# Fitting a minibinder to a protein tyrosine phosphatase

The surface this binder covers is a patchwork of loops and helices, where aromatic side chains lie among acidic and basic ones. It belongs to a protein tyrosine phosphatase from Alphaproteobacteria, and the sequence shown may be one domain of that protein.

Target: MKRILFVCLGNICRSPAAEAVFAARAAVAGLRVMVDSAGTGDWHIGDPPYPPMIRAAAARGYDLSALRARQVAAADFDAFDLILAMDRKNLTALDRLRPTGSLTPVRLFLDGIEGMAQNEVPDPYYTRDFAESLDLIEAATDALIERISRVG

Starting binder, 90 residues: GLSEEELEERRLRVIREAARKVLHVDPELSRVARRMLSLSAPELAAYFRRLMEEEPKLWKKLIRELEKRMSDREKEMFMESVMKIMERYP

Folding the sequences together gives this model.
Amino acid sequence: MKRILFVCLGNICRSPAAEAVFAARAAVAGLRVMVDSAGTGDWHIGDPPYPPMIRAAAARGYDLSALRARQVAAADFDAFDLILAMDRKNLTALDRLRPTGSLTPVRLFLDGIEGMAQNEVPDPYYTRDFAESLDLIEAATDALIERISRVG
Amino acid sequence: GLSEEELEERRLRVIREAARKVLHVDPELSRVARRMLSLSAPELAAYFRRLMEEEPKLWKKLIRELEKRMSDREKEMFMESVMKIMERYP
């Protein structure tokens, strides 16, 4: 069973959406995965996802409402097999947090997807475009599920 | 704590500081920045609402250029200031 952590800044928009989308689509694909999400920042800990993101995801059939924000911790490098960052600032923060000797892969969620022009998921808290970010999250989810299914 | 007037003055200061970061990027953002520097709080509320609703590409361009020039804390302060002003002046 592969253990995957999605990471963004606040853990209220992008990473909780990625968690819910991936869990739902992996279940449909028959993949046994454990997914979670966390934020590099600390000012939303304990908060539910941002209401406009909850609504946008719900319109596509994804329920984020039970998720609560937490901060990513050094222990997560041992708890997960793959850590996926939404943008390069998240990636930089994860590099700083990495424990000495940890080899856990940390990559951009959108990295290496065929035909994908974007390599970062825009933060819809600021862009106000939740559909754009969800479109990218869904595309990256499908590509990752296909990759995991092929290997195993 | 801070009065309503003091909070609004602080929020305007945050918005005007952000404007200065993009003032010289290109003519389109220079126009946006000059409005961010000069408009009152109620005028800014209406202007930001119009940008988000009617010119979402320009709004996204502003956010993209600000993100390049701001720390995570500065971004949060900026967006909080925008949202609070918009809430105050519906």

Every structure and effect on binding here is a computed estimate, presumably sensible but never measured.

At the start, binder helix 4 brings Trp59 and Ile63 to target Tyr126, and pairs Lys60 with target Asp129 and Glu132. Helix 5 reaches target Leu9, Trp43, Tyr125, Tyr126 and Arg128. Each mutant is made from, and compared with, the best design so far, called the template.

## p.Glu67Tyr

What happens when a glutamate in binder helix 4 becomes tyrosine? The mutation is predicted to destabilize the complex severely. Glu67 sits near the like charge of target Asp87 and makes a backbone hydrogen bond with target Lys89. Removing that repulsion sounds helpful, but the mutant cannot be placed reliably on the target, so there are no new contacts to explain the loss. The template stays.

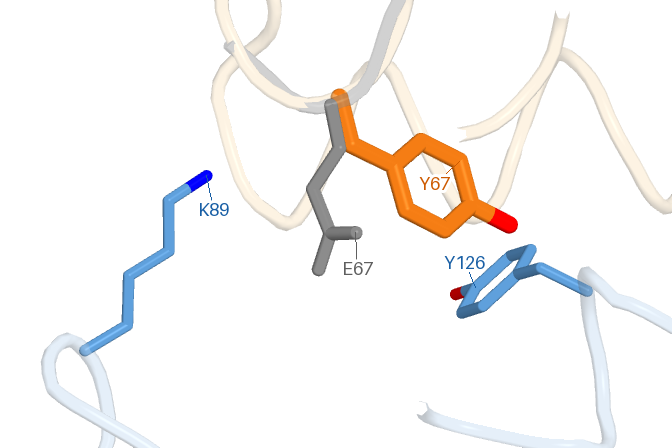
The p.Glu67Tyr mutant is laid onto the earlier design's pose, with the old side chain gray, the new one orange, and target Lys89 and Tyr126 blue. These views use one predicted model apiece and draw its polar contacts as dashes; a bond that most other predictions lack is treated as absent in the text.

## p.Asp72Ala

Can alanine stand in for this aspartate in binder helix 5? No, the predicted loss is large. Asp72 rests against target Leu9, and with alanine the binder finds no dependable position. The polar end of the side chain may matter more than that contact suggests, and aspartate remains.

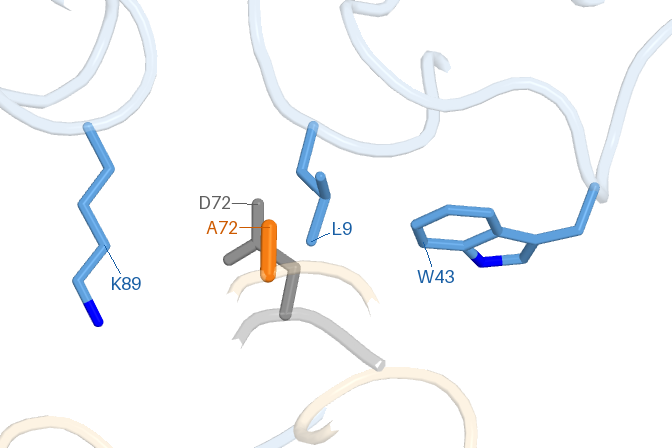
The p.Asp72Ala site is shown with target Leu9, Trp43 and Lys89.

## p.Lys75Leu

How does leucine fare in place of lysine on the same helix? It brings a predicted gain and gives the new template. Lys75 lies against target Tyr126 but carries its positive charge close to target Lys89. Leucine keeps the ring contact without the repulsion, which probably outweighs losing the backbone hydrogen bond between binder Met70 and target Lys89.

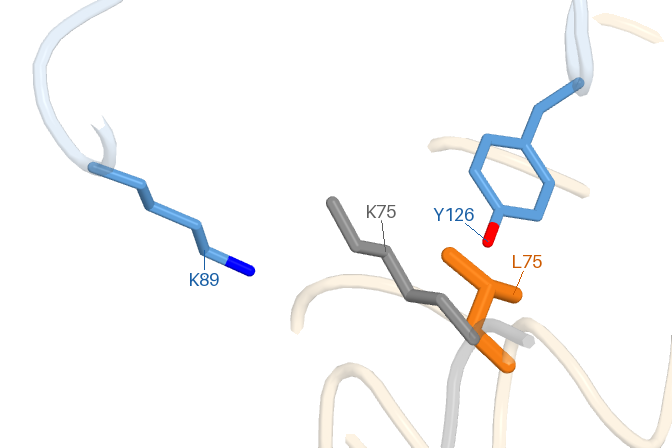
Target Lys89 and Tyr126 appear beside p.Lys75Leu.

## p.Leu75Gln

Would glutamine, also uncharged, serve equally well? It is predicted to destabilize the complex greatly, so leucine stays. Both side chains touch target Tyr126, but glutamine offers the ring a polar amide where leucine offers hydrocarbon. Neutrality alone is apparently not enough here.

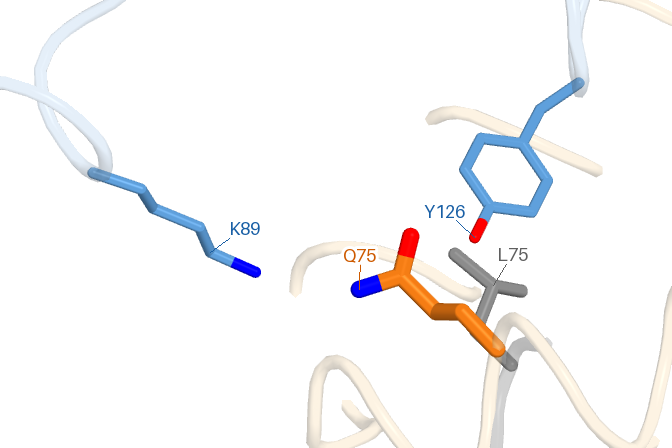
The p.Leu75Gln mutation is drawn with target Lys89 and Tyr126.

## p.Leu75Phe + p.Glu76Thr

What about a ring at binder position 75 and a shorter side chain next door? Together they cause a large predicted loss, and neither is kept. In the template, Leu75 meets target Tyr126, while Glu76 hydrogen-bonds to target His44, Tyr125 and Tyr126. The mutant has no convincing placement. Crowding by phenylalanine and the short reach of threonine are both possible causes.

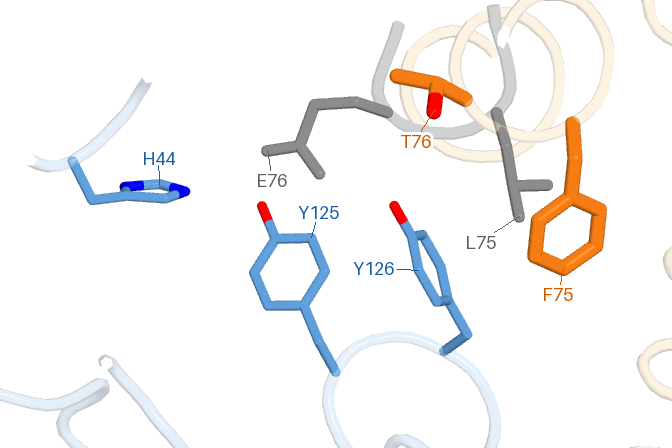
This view shows p.Leu75Phe + p.Glu76Thr with target His44, Tyr125 and Tyr126.

## p.Ile63Ala + p.Leu75Phe

And if that phenylalanine comes with a smaller residue in binder helix 4? The pair is predicted to destabilize the complex heavily, leaving the template unchanged. Binder Ile63 and Leu75 both lean on target Tyr126, and with both replaced the binding arrangement becomes uncertain. Added bulk on one helix seemingly does not make up for trimming the other, though neither mutation can be blamed alone.

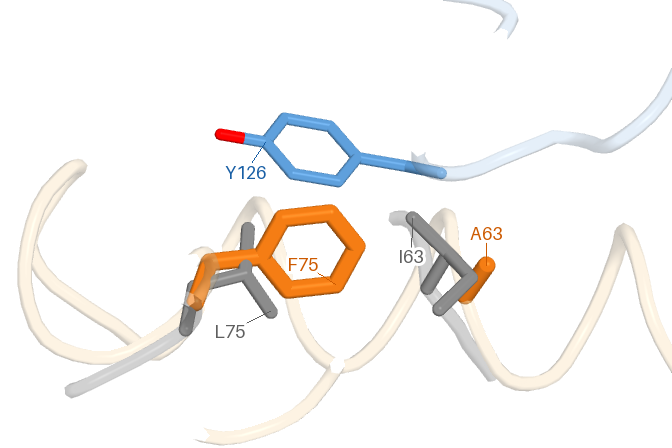
Target Tyr126 is shown with p.Ile63Ala + p.Leu75Phe.

## p.Glu76His

What does histidine do at position 76 of binder helix 5? It is predicted to stabilize the complex, and it enters the template. Glutamate's hydrogen bonds to target His44, Tyr125 and Tyr126 disappear, as does the contact of binder Met83 with target Arg128. Histidine instead lies against target Trp43 and Tyr125. A flat, largely neutral ring may suit these aromatic neighbors better than a carboxylate, which is costly to strip of water.

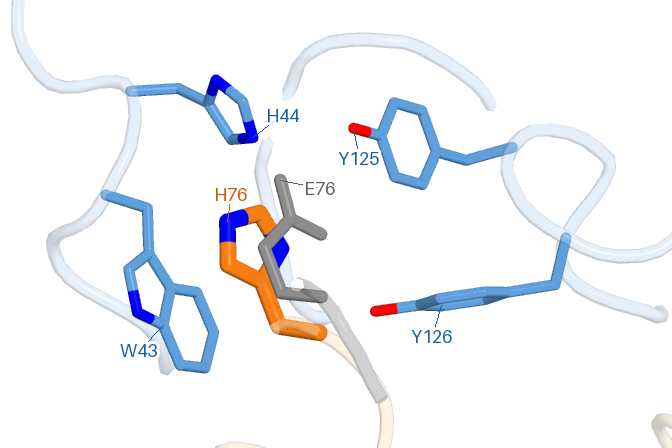
The p.Glu76His site appears with target Trp43, His44, Tyr125 and Tyr126.

## p.Met70Val + p.Asp72Asn

Does it matter if a binder loop methionine becomes valine while the nearby aspartate becomes an amide? Predicted stability is about the same, and the template is retained. The backbone hydrogen bond from position 70 to target Lys89, present again in this template, survives with valine. Asn72 still touches target Leu9 and replaces the aspartate's current salt bridge to Lys89 with a hydrogen bond. A polar group may therefore suffice without a full charge.

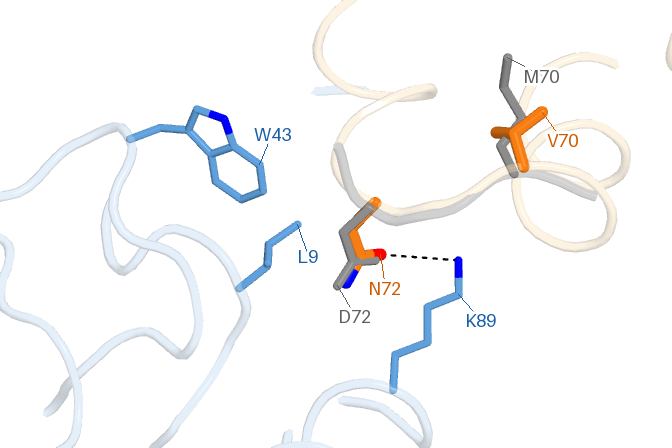
Target Leu9, Trp43 and Lys89 accompany p.Met70Val + p.Asp72Asn.

## p.Met79Ile

Is one hydrophobic residue as good as another at position 79 of binder helix 5? Isoleucine produces a large predicted loss and is dropped. Methionine spans target Tyr125, Tyr126 and Arg128, whereas the shorter, branched isoleucine reaches only the tyrosines. Binder Glu80 gains a hydrogen bond to target Tyr125 and binder Met83 regains target Arg128, but these apparently cannot replace methionine's reach.

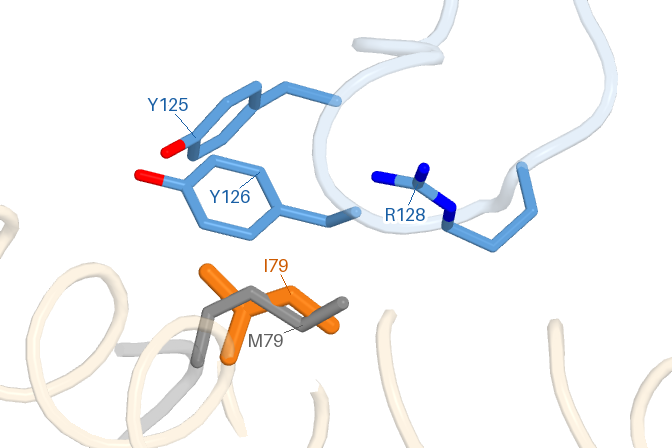
The p.Met79Ile mutation is shown with target Tyr125, Tyr126 and Arg128.

## p.Val22Leu

What follows from enlarging a valine in binder helix 1? The prediction is essentially unchanged, and valine stays. Neither side chain makes lasting contact with the target, which fits the lack of effect.

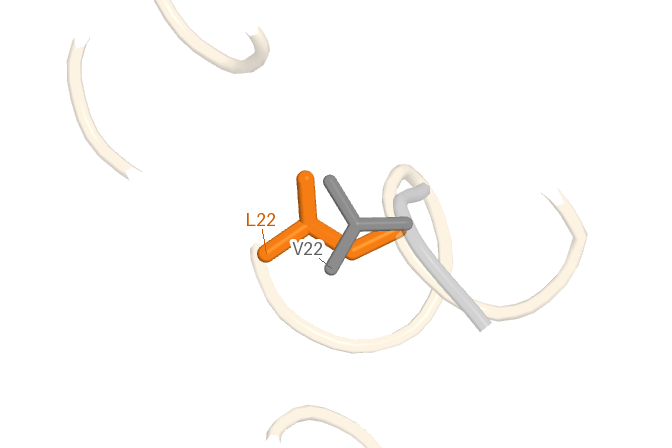
The p.Val22Leu site is shown, with no target residue near enough to draw.

## p.Ile63Gly

Can binder helix 4 do without the side chain at position 63? Its removal is predicted to destabilize the complex sharply, so Ile63 remains. Isoleucine presses against target Tyr126, while the glycine mutant cannot be docked with confidence. Glycine offers the ring no side chain and also tends to loosen helices, and either effect could contribute.

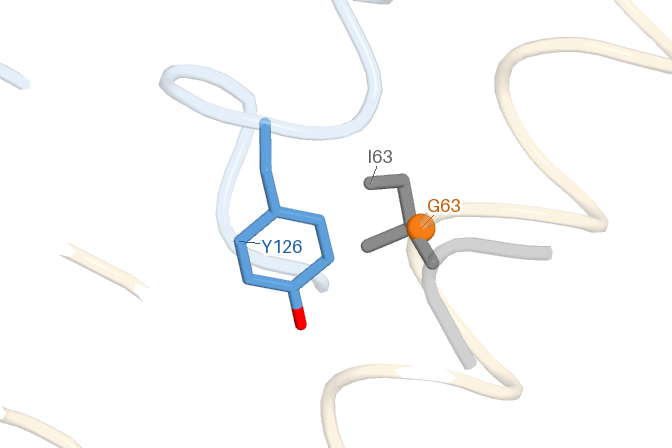
Target Tyr126 is drawn beside p.Ile63Gly.

## p.Glu67Tyr

How does tyrosine at position 67 of helix 4 fare in a binder now carrying Leu75 and His76? This time it yields a predicted gain and is carried forward. Where glutamate set a like charge beside target Asp87, tyrosine hydrogen-bonds to it. The ring also nestles against target Asp87, Lys89 and Tyr126, and the backbone bond to Lys89 persists. Elsewhere, binder Met83 picks up target Arg128, while binder Lys60 and His76 lose their packing with target Asp129 and Tyr125, respectively.

The same mutation gives a large predicted loss in the starting design, so the changes at 75, 76 or both make the difference. Perhaps they seat helix 5 well enough for the ring to find its place.

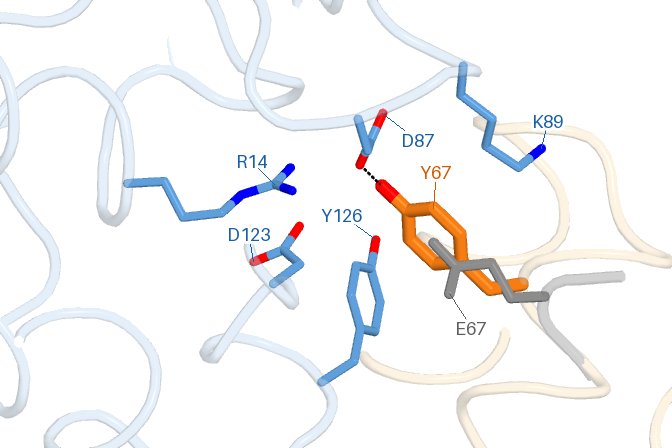
Here p.Glu67Tyr appears with target Arg14, Asp87, Lys89, Asp123 and Tyr126.

## p.Met79Ile

With Tyr67 in the binder, what does isoleucine do at position 79? Again the predicted loss is large, and methionine is kept. Isoleucine holds target Tyr125 and Tyr126 but gives up Arg128. Seeing this in both backgrounds strengthens the inference that the site needs a long, flexible side chain.

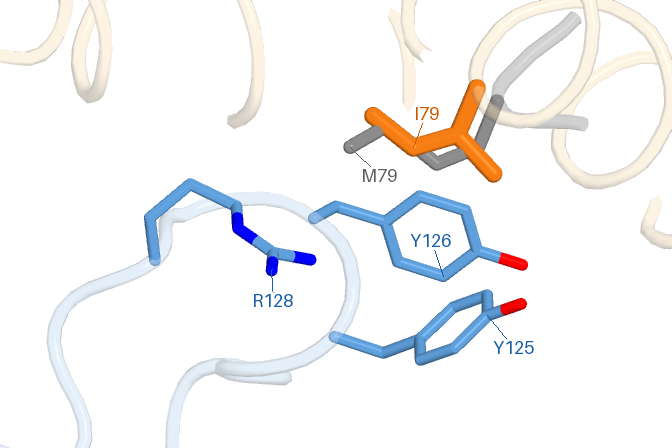
Target Tyr125, Tyr126 and Arg128 are drawn around p.Met79Ile.

## p.Leu62Ala + p.His76Glu

What if glutamate returns to binder position 76 while a helix 4 leucine shrinks to alanine? This mutant is predicted to destabilize the complex and is set aside. Position 76 trades histidine's contact with target Trp43 for a hydrogen bond to target Tyr126. That agrees with the earlier preference for histidine. However, although position 62 has no persistent target contact in either form, trimming it could affect the binder's own fold.

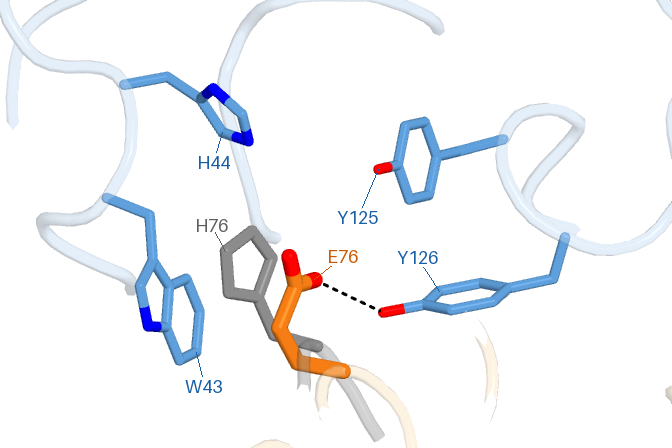
The p.His76Glu mutation is shown with target Trp43, His44, Tyr125 and Tyr126.

## p.Leu75Ile + p.Met83Leu

What comes of a pair of conservative swaps along binder helix 5? They are predicted to stabilize the complex, and both join the template. Ile75 keeps leucine's contact with target Tyr126, while position 83 shifts from target Arg128 to Tyr125. A closer hydrophobic fit around the tyrosines is plausible, but the credit cannot be assigned to either mutation.

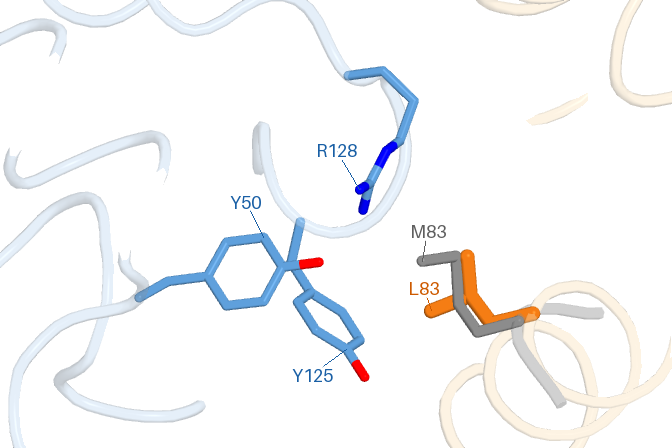
The p.Met83Leu mutation appears with target Tyr50, Tyr125 and Arg128.

## The resulting design and what the target wants

The best design overall is p.Glu67Tyr + p.Lys75Ile + p.Glu76His + p.Met83Leu. It shows a large predicted gain over the start, and its interface is modelled with confidence.

Final binder: GLSEEELEERRLRVIREAARKVLHVDPELSRVARRMLSLSAPELAAYFRRLMEEEPKLWKKLIRELYKRMSDREIHMFMESVLKIMERYP

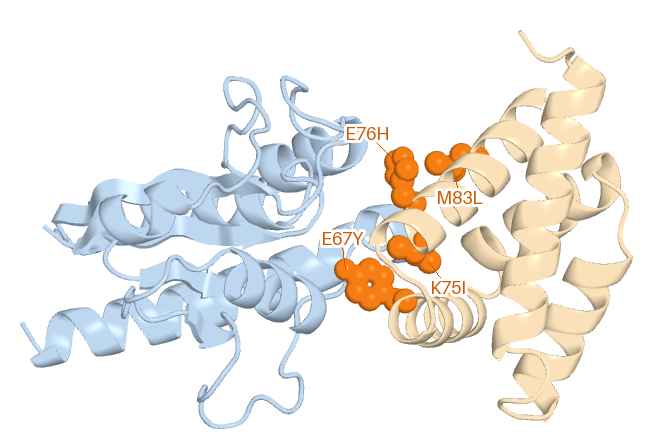
The whole final complex shows the target in pale blue and the binder in pale orange, with side chains that differ from the start as orange spheres.

The predictions favor a binder that surrounds target Tyr126 with nonpolar side chains: isoleucine at 63, leucine or isoleucine at 75, and methionine at 79, which also reaches target Tyr125 and Arg128. They favor histidine at 76 against target Trp43 and, with 75 and 76 so occupied, tyrosine at 67 beside target Asp87. Binder Leu83, favored together with Ile75, adds cover for target Tyr125, and position 72 appears to need a polar partner for target Lys89.

The rest of the interface is never varied. Binder Met52 touches target Arg128, binder Trp59 hydrogen-bonds to the backbone of target Tyr126, and binder Lys60 forms salt bridges with target Asp129 and Glu132.

The predictions argue against lysine or glutamine at binder position 75, glycine at 63, alanine at 72 and isoleucine at 79. Phenylalanine at 75 is also suspect, though it appears only in paired mutations. Extra hydrogen bonds are no guarantee of a predicted gain on this surface, where a close fit to the aromatic rings seems to count for more.